# Antibody variants against a DUF977 family protein

An arginine on one of the target's helices stood out at this site, with the starting antibody engaging its charge, its side-chain surface and its backbone. The target was a DUF977 family protein from the Klebsiella/Raoultella group, and the binder was an antibody Fv. All structures were predicted, and every outcome was computed from those models rather than measured.

Target sequence: MAKRTQLQKVRDVRRIIDFVKEHGRITTVQVAKMTGLSIKTARLDMQVAQRTGEIVRYGRLGLFRDLRATIDFDLANYDGRKNVGGCVENCMVEEAQM

Starting design: VH: QVQLVQSGAEVKKPGASVKVSCKASGYDFANYQINWMRQAPGQGLEWMGWILALLDTTKYADKFQGRVTFTLDTSISTAYMELSRLRSDDTAVYYCARADDETQGLAYWGQGTLVTVSS VL: DVVMTQSPLSLPVTLGQPASISCRSSQSFGESILSTYLHWYLQKPGQSPQLLIYKASNRASGVPDRFSGSGSGTDFTLKISRVEAEDVGVYYCMQNLLPPYTFGQGTKLEIK

The predicted pose of the binder on its target:
Amino acid sequence: MAKRTQLQKVRDVRRIIDFVKEHGRITTVQVAKMTGLSIKTARLDMQVAQRTGEIVRYGRLGLFRDLRATIDFDLANYDGRKNVGGCVENCMVEEAQM
Amino acid sequence: QVQLVQSGAEVKKPGASVKVSCKASGYDFANYQINWMRQAPGQGLEWMGWILALLDTTKYADKFQGRVTFTLDTSISTAYMELSRLRSDDTAVYYCARADDETQGLAYWGQGTLVTVSS
Amino acid sequence: DVVMTQSPLSLPVTLGQPASISCRSSQSFGESILSTYLHWYLQKPGQSPQLLIYKASNRASGVPDRFSGSGSGTDFTLKISRVEAEDVGVYYCMQNLLPPYTFGQGTKLEIK
């Protein structure tokens, strides 16, 4: 039940930022696992990390290295097509779901 | 309850400096940025930058880089904005503000400090 | 710099009528992310700005439900369903995604 010191909090926030810069993205679950913090405390530290301006918060998707990383994430999800053949397979999947 | 209380109005001559204070209460001061904005008479809002005590970091808008300095006194939960080499177009109301955790918007504003620069 | 452009800059409205204010960013960041950093403020005469709408569409605490926000991509809208006398002031959109954080020019709402 020991409370973190300010120094420990700074270290945890820095670890979050460093992880995002190295790996491109971090989620709340990853922060909690990496730091041993509760989910609630992990969210609070992610808010502090976001406030540094060194990384980008993208809603509930987590923290991203930069704006390009958020764009790349969206493009990967938009291009969730199964085949390399461009729009054909993606269009067929959408029509099948109709 | 979160409050930001700023120092009183100032009258300065061109070439001087001004230091505006913003005393914070009702929250853990070190964990939140203090943002600084200004508003010239009859004009819109302009962001000047922020300071964050927890990581001892600052960000200045490029327009003010080299003329503005943000400092803190964490022992009295007070942020300072010093603007140097004042000129008449620095006449404005200066605001400090803090974002809210849930909204991420600037939910808490100081009352503003009028700085008048005149010869 | 991300320029936020508001329209109109002057908005005279008859009491009880709707009002609508547009805000557009000079840069695109895809469809979704800017909306999570797009906020609206109301500055009533003689007062500090107050947060009105956050993350494009969410009302701040104490804001009446006649105010609503919407938008995505680069285009955002603030609506007042029925304007009241207390709504007079200057409305600003603001982005705090990419420093320098920037405000729109302001829209002055007046009762005609």

Binder residues carry H: for the heavy chain or L: for the light chain, and target residues have no prefix. Numbering is sequential along each chain, not by an antibody scheme. Each trial was made on the baseline, the best design up to that point, and compared with it.

## The target's Q50 to Y58 stretch

Trial 1 made the substitution L:Y37H in CDR-L1, where the tyrosine hydrogen-bonded to Q50 and the R57 backbone and also lay against R57. The variant ranked worse. It could not be placed reliably on the target, perhaps because the shorter histidine fell short of the tyrosine's partners.

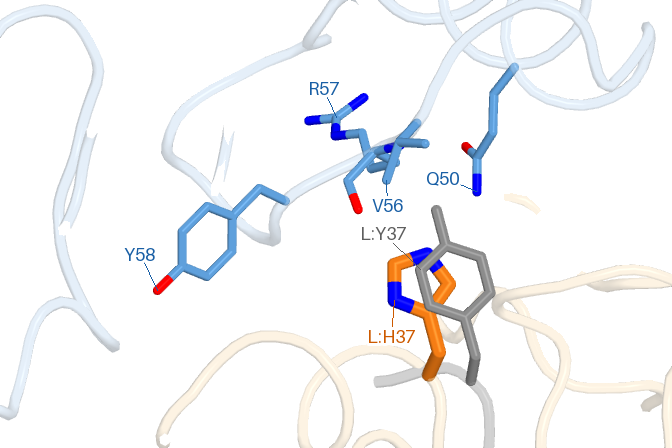
L:Y37H is shown near Q50, R57 and Y58, with the old side chain in gray, the new one in orange and target residues in blue. Throughout, dashed lines are the polar contacts of just the one model drawn; the text goes by what most predictions agree on, which may be fewer bonds.

Trial 2 combined H:D28T in CDR-H1 with H:W50Y in CDR-H2. The aspartate only grazed Q6, while the tryptophan rested against T52. The modelled interaction got weaker, and its geometry was uncertain. A smaller ring may have covered T52 less well, but the effects of the two substitutions could not be separated.

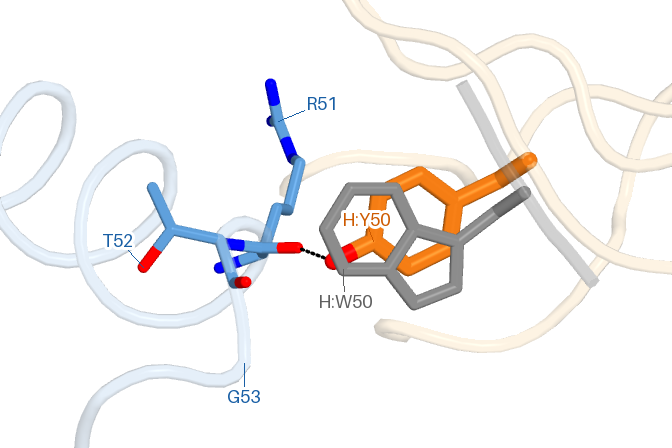
H:W50Y is shown beside R51, T52 and G53.

In trial 3, L:S32G removed a small CDR-L1 side chain that touched Y58. The result was a predicted loss, with no dependable model of the complex. Glycine may have given up that contact while also loosening the loop.

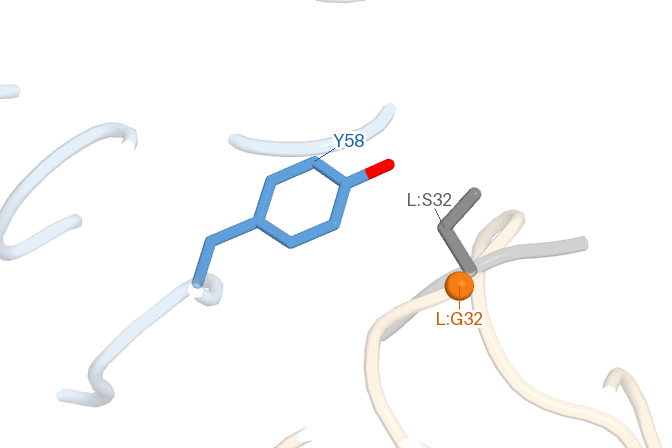
L:S32G is shown next to Y58.

Trial 4 shortened the neighbouring residue with L:I33V. The isoleucine had been in contact with Y58 and T70. The variant underperformed in silico, and its contacts could not be assigned. Valine has the same branching with one carbon fewer, so it probably filled the space less completely.

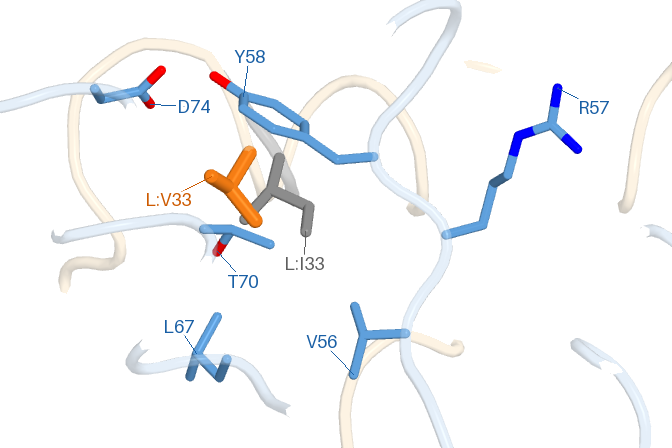
L:I33V is shown among Y58, L67, T70 and nearby target residues.

Trial 5 introduced L:Y37E, putting an acid in place of the tyrosine that linked Q50 and R57. It ranked worse and gave no trustworthy placement. Glutamate has no ring to lay against R57 and normally cannot donate a hydrogen bond, and either shortcoming may have mattered.

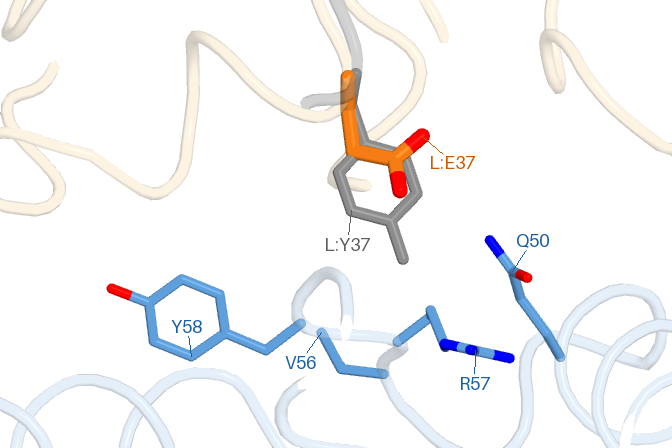
L:Y37E is shown near Q50, R57 and Y58, with the variant laid onto the earlier design's pose.

## CDR-L1 and the surface around Y58 and D74

Trial 6 used L:S32R to exchange the serine beside Y58 for a long, positively charged residue. The modelled interaction got stronger, and this variant became the baseline. The arginine kept the Y58 contact, reached Y78 and formed a salt bridge with D74. Its flat, charged tip likely suited a patch of aromatic rings with an acid nearby.

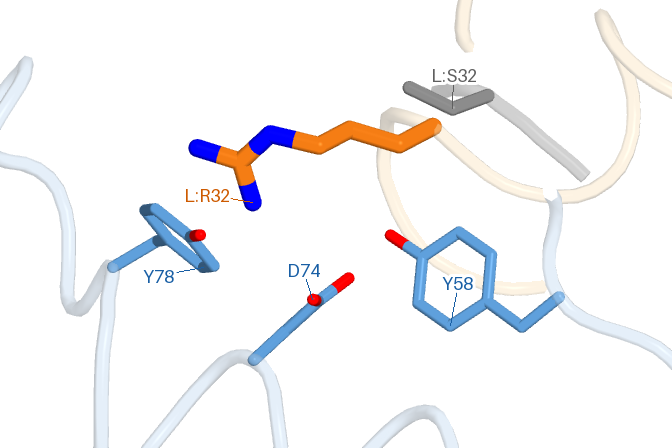
L:S32R is shown with Y58, D74 and Y78.

Trial 7 paired L:R32L with L:Y37W, changing both the arginine at Y58, D74 and Y78 and the tyrosine at Q50 and R57. A large predicted loss followed, and the arrangement of the complex was unresolved. Leucine lacks the charge, and tryptophan is bulkier than tyrosine and has no hydroxyl, so either could have been responsible.

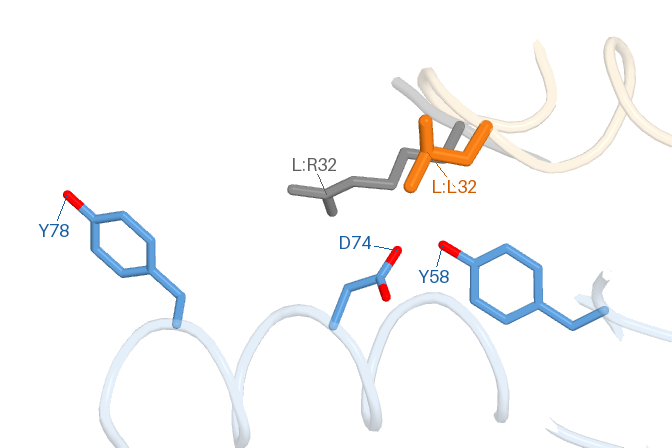
L:R32L is shown facing Y58, D74 and Y78.

Trial 8 changed only the arginine that reached Y58, D74 and Y78, through L:R32M. This ranked far worse. No reliable contacts emerged, but the result suggested that a long, flexible side chain was not enough without arginine's charged end.

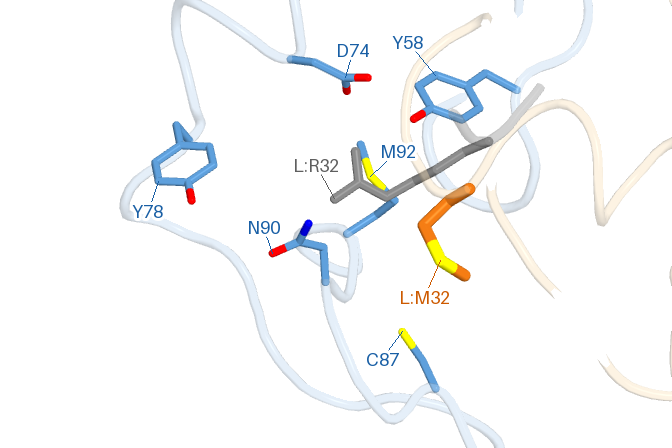
L:R32M is shown with target residues including Y58, D74 and Y78.

## Both chains around Q50, R51 and Y58

Trial 9 joined H:Y32W in CDR-H1, where the tyrosine leaned on R51, with L:Y37N at the position bonded to Q50 and R57. The modelled interaction got much weaker, leaving no clear binding geometry. The short asparagine was a plausible cause given the earlier L:Y37 results, although this trial did not isolate it.

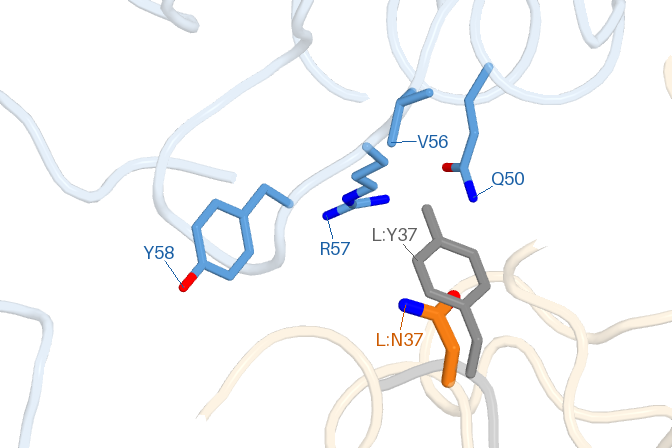
L:Y37N is shown beside Q50, V56, R57 and Y58.

Trial 10 tested L:I33L, at an isoleucine that touched Y58, L67 and T70 in this baseline. The variant underperformed in silico. Leucine kept Y58 and picked up V56 but lost L67 and T70. Elsewhere, H:L54 lost contact with V48, and H:D101 no longer lay against Q47. Together with the valine result, this suggested that both the size and the branching of isoleucine mattered.

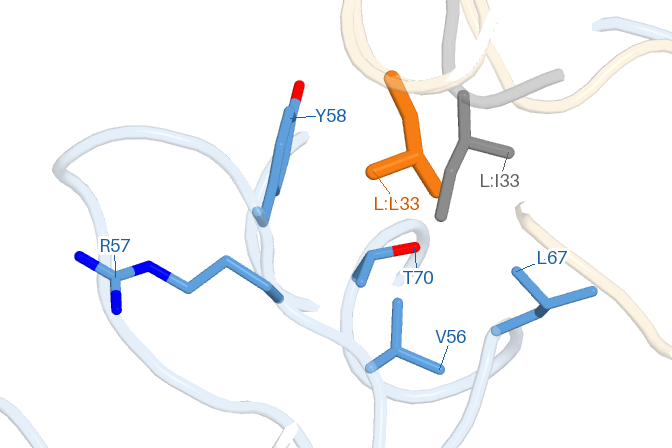
L:I33L is shown among V56, Y58, L67 and T70.

Trial 11 brought together H:Q104L in CDR-H3 and L:Y37Q. Both original residues hydrogen-bonded to Q50, and the tyrosine also engaged R57. The pair ranked far worse and could not be positioned with confidence. A leucine side chain cannot hydrogen-bond and glutamine has less reach than tyrosine, so Q50 may have lost its partners on both chains.

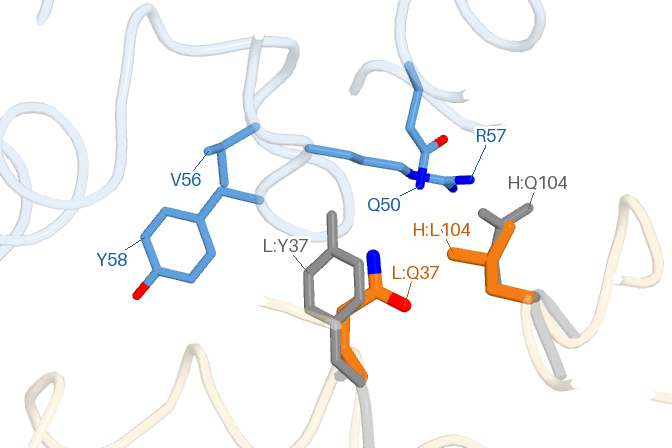
L:Y37Q and H:Q104L are shown around Q50, R57 and Y58.

Trial 12 placed a charge in CDR-H2 with H:L52R, where the leucine sat against R51 and T52. The predicted loss was large, and no convincing complex was obtained. Crowding and repulsion from the target's R51 were both reasonable explanations.

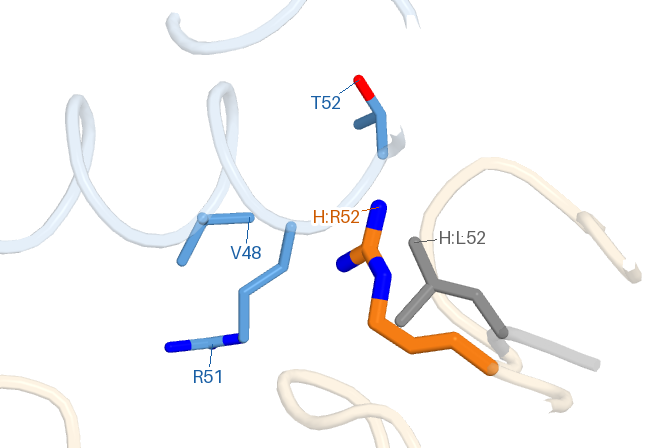
H:L52R is shown near V48, R51 and T52.

## The flanks of Y58 and R51

Trial 13 made L:T36L in CDR-L1, at a threonine with no consistent target contact. The variant ranked far better and became the baseline, with L:R32 retained. The leucine settled against Y58, while H:L54 lost its contact with V48. Burying more of the Y58 ring under a nonpolar side chain was the likely benefit.

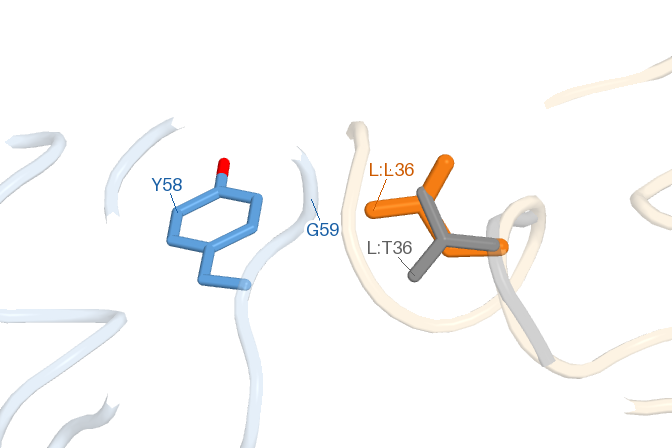
L:T36L is shown beside Y58 and G59.

Trial 14 combined H:Y32W and H:Q33N in CDR-H1. Both old residues touched R51, and the glutamine also hydrogen-bonded to its backbone. The pair outperformed the baseline in silico and was carried forward. The new residues made the same kinds of contact, and L:R32 touched Y78 again, as it had in trial 6. The local contacts did not explain the gain, and neither substitution could be credited alone. Tryptophan was at least tolerated in this setting, which added to the suspicion on L:Y37N in trial 9.

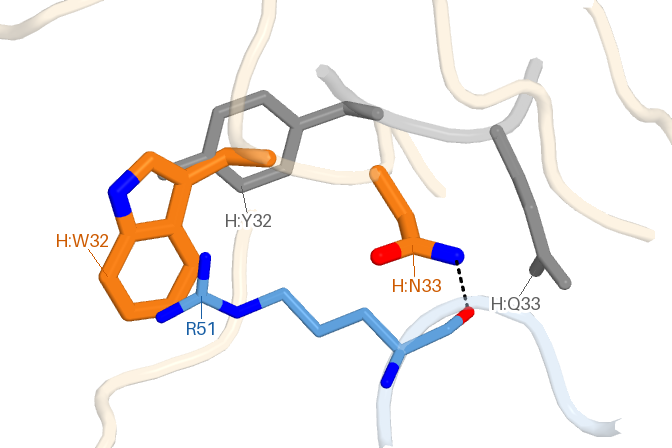
H:Q33N and H:Y32W are shown around R51.

Trial 15 applied L:R32G to an arginine that now lay against Y58 and Y78, without its earlier salt bridge. The modelled interaction got weaker. Glycine only brushed Y58 and D74, although L:I33 gained contact with L67. Arginine's value therefore seemed to include covering the aromatic rings, beyond any pairing with D74.

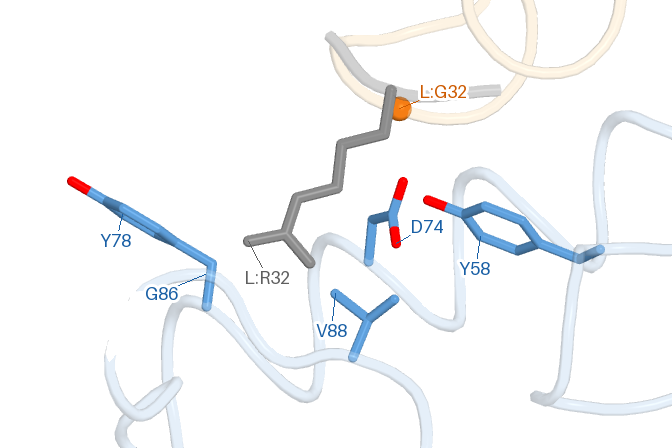
L:R32G is shown with Y58, D74, Y78 and nearby target residues.

Trial 16 coupled L:E31Q with L:L36T in CDR-L1. The glutamate had no persistent target contact, whereas the leucine touched Y58 and V88. The outcome was a predicted loss. Neither new residue held a contact with the target, though H:D101 gained a hydrogen bond to Q47. Removal of the leucine was the likelier cause, since trial 13 had isolated its contribution.

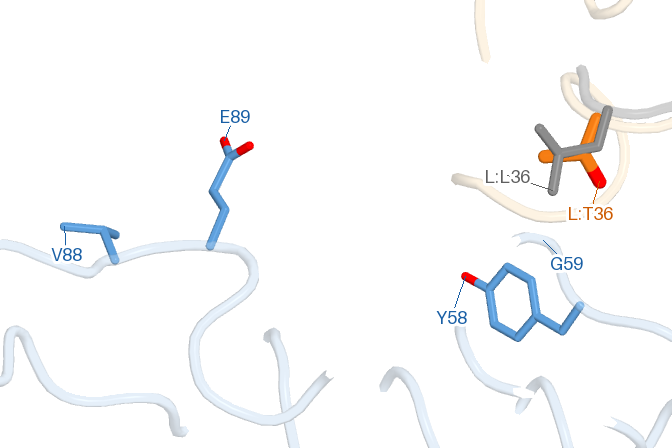
L:L36T is shown near Y58, G59, V88 and E89.

## The whole interface

The best design overall was that of trial 14, carrying L:S32R, L:T36L, H:Y32W and H:Q33N. It ranked far better than the start, and its interface was predicted with confidence.

Final design: VH: QVQLVQSGAEVKKPGASVKVSCKASGYDFANWNINWMRQAPGQGLEWMGWILALLDTTKYADKFQGRVTFTLDTSISTAYMELSRLRSDDTAVYYCARADDETQGLAYWGQGTLVTVSS VL: DVVMTQSPLSLPVTLGQPASISCRSSQSFGERILSLYLHWYLQKPGQSPQLLIYKASNRASGVPDRFSGSGSGTDFTLKISRVEAEDVGVYYCMQNLLPPYTFGQGTKLEIK

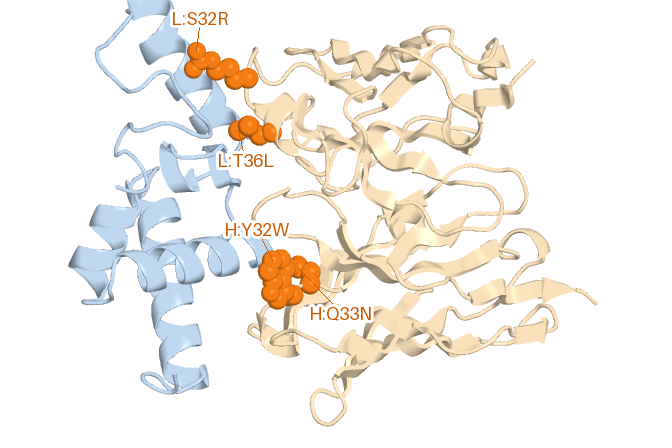
The whole final complex is shown with the target in pale blue, the binder in pale orange and the side chains that differ from the start as orange spheres.

On the heavy chain, the predictions favored enclosing R51 with an aromatic residue at H:W32, amides at H:N31 and H:N33, and an acid at H:D101 for a salt bridge. H:N31 also hydrogen-bonded to K9, and H:Q104 to Q50. Nonpolar H:W50, H:L52, H:L54 and H:L55 covered the surface around T52 and V10. Several of these positions were never varied alone, so their roles rested mainly on modelled contacts.

On the light chain, the predictions favored surrounding Y58 with a long cationic side chain at L:R32, a beta-branched hydrophobe at L:I33 and a nonpolar residue at L:L36. Tyrosine was preferred at L:Y37, where it bonded to Q50 and the R57 backbone. Among the unvaried positions, L:F29, L:L97 and L:L98 gave L67 a hydrophobic cover, and L:K55 formed a salt bridge with E89.

By the same predictions, the changes to avoid were replacing L:Y37, shortening or rebranching L:I33, exchanging L:R32 for a small or nonpolar residue, and putting arginine in place of H:L52 beside the target's R51.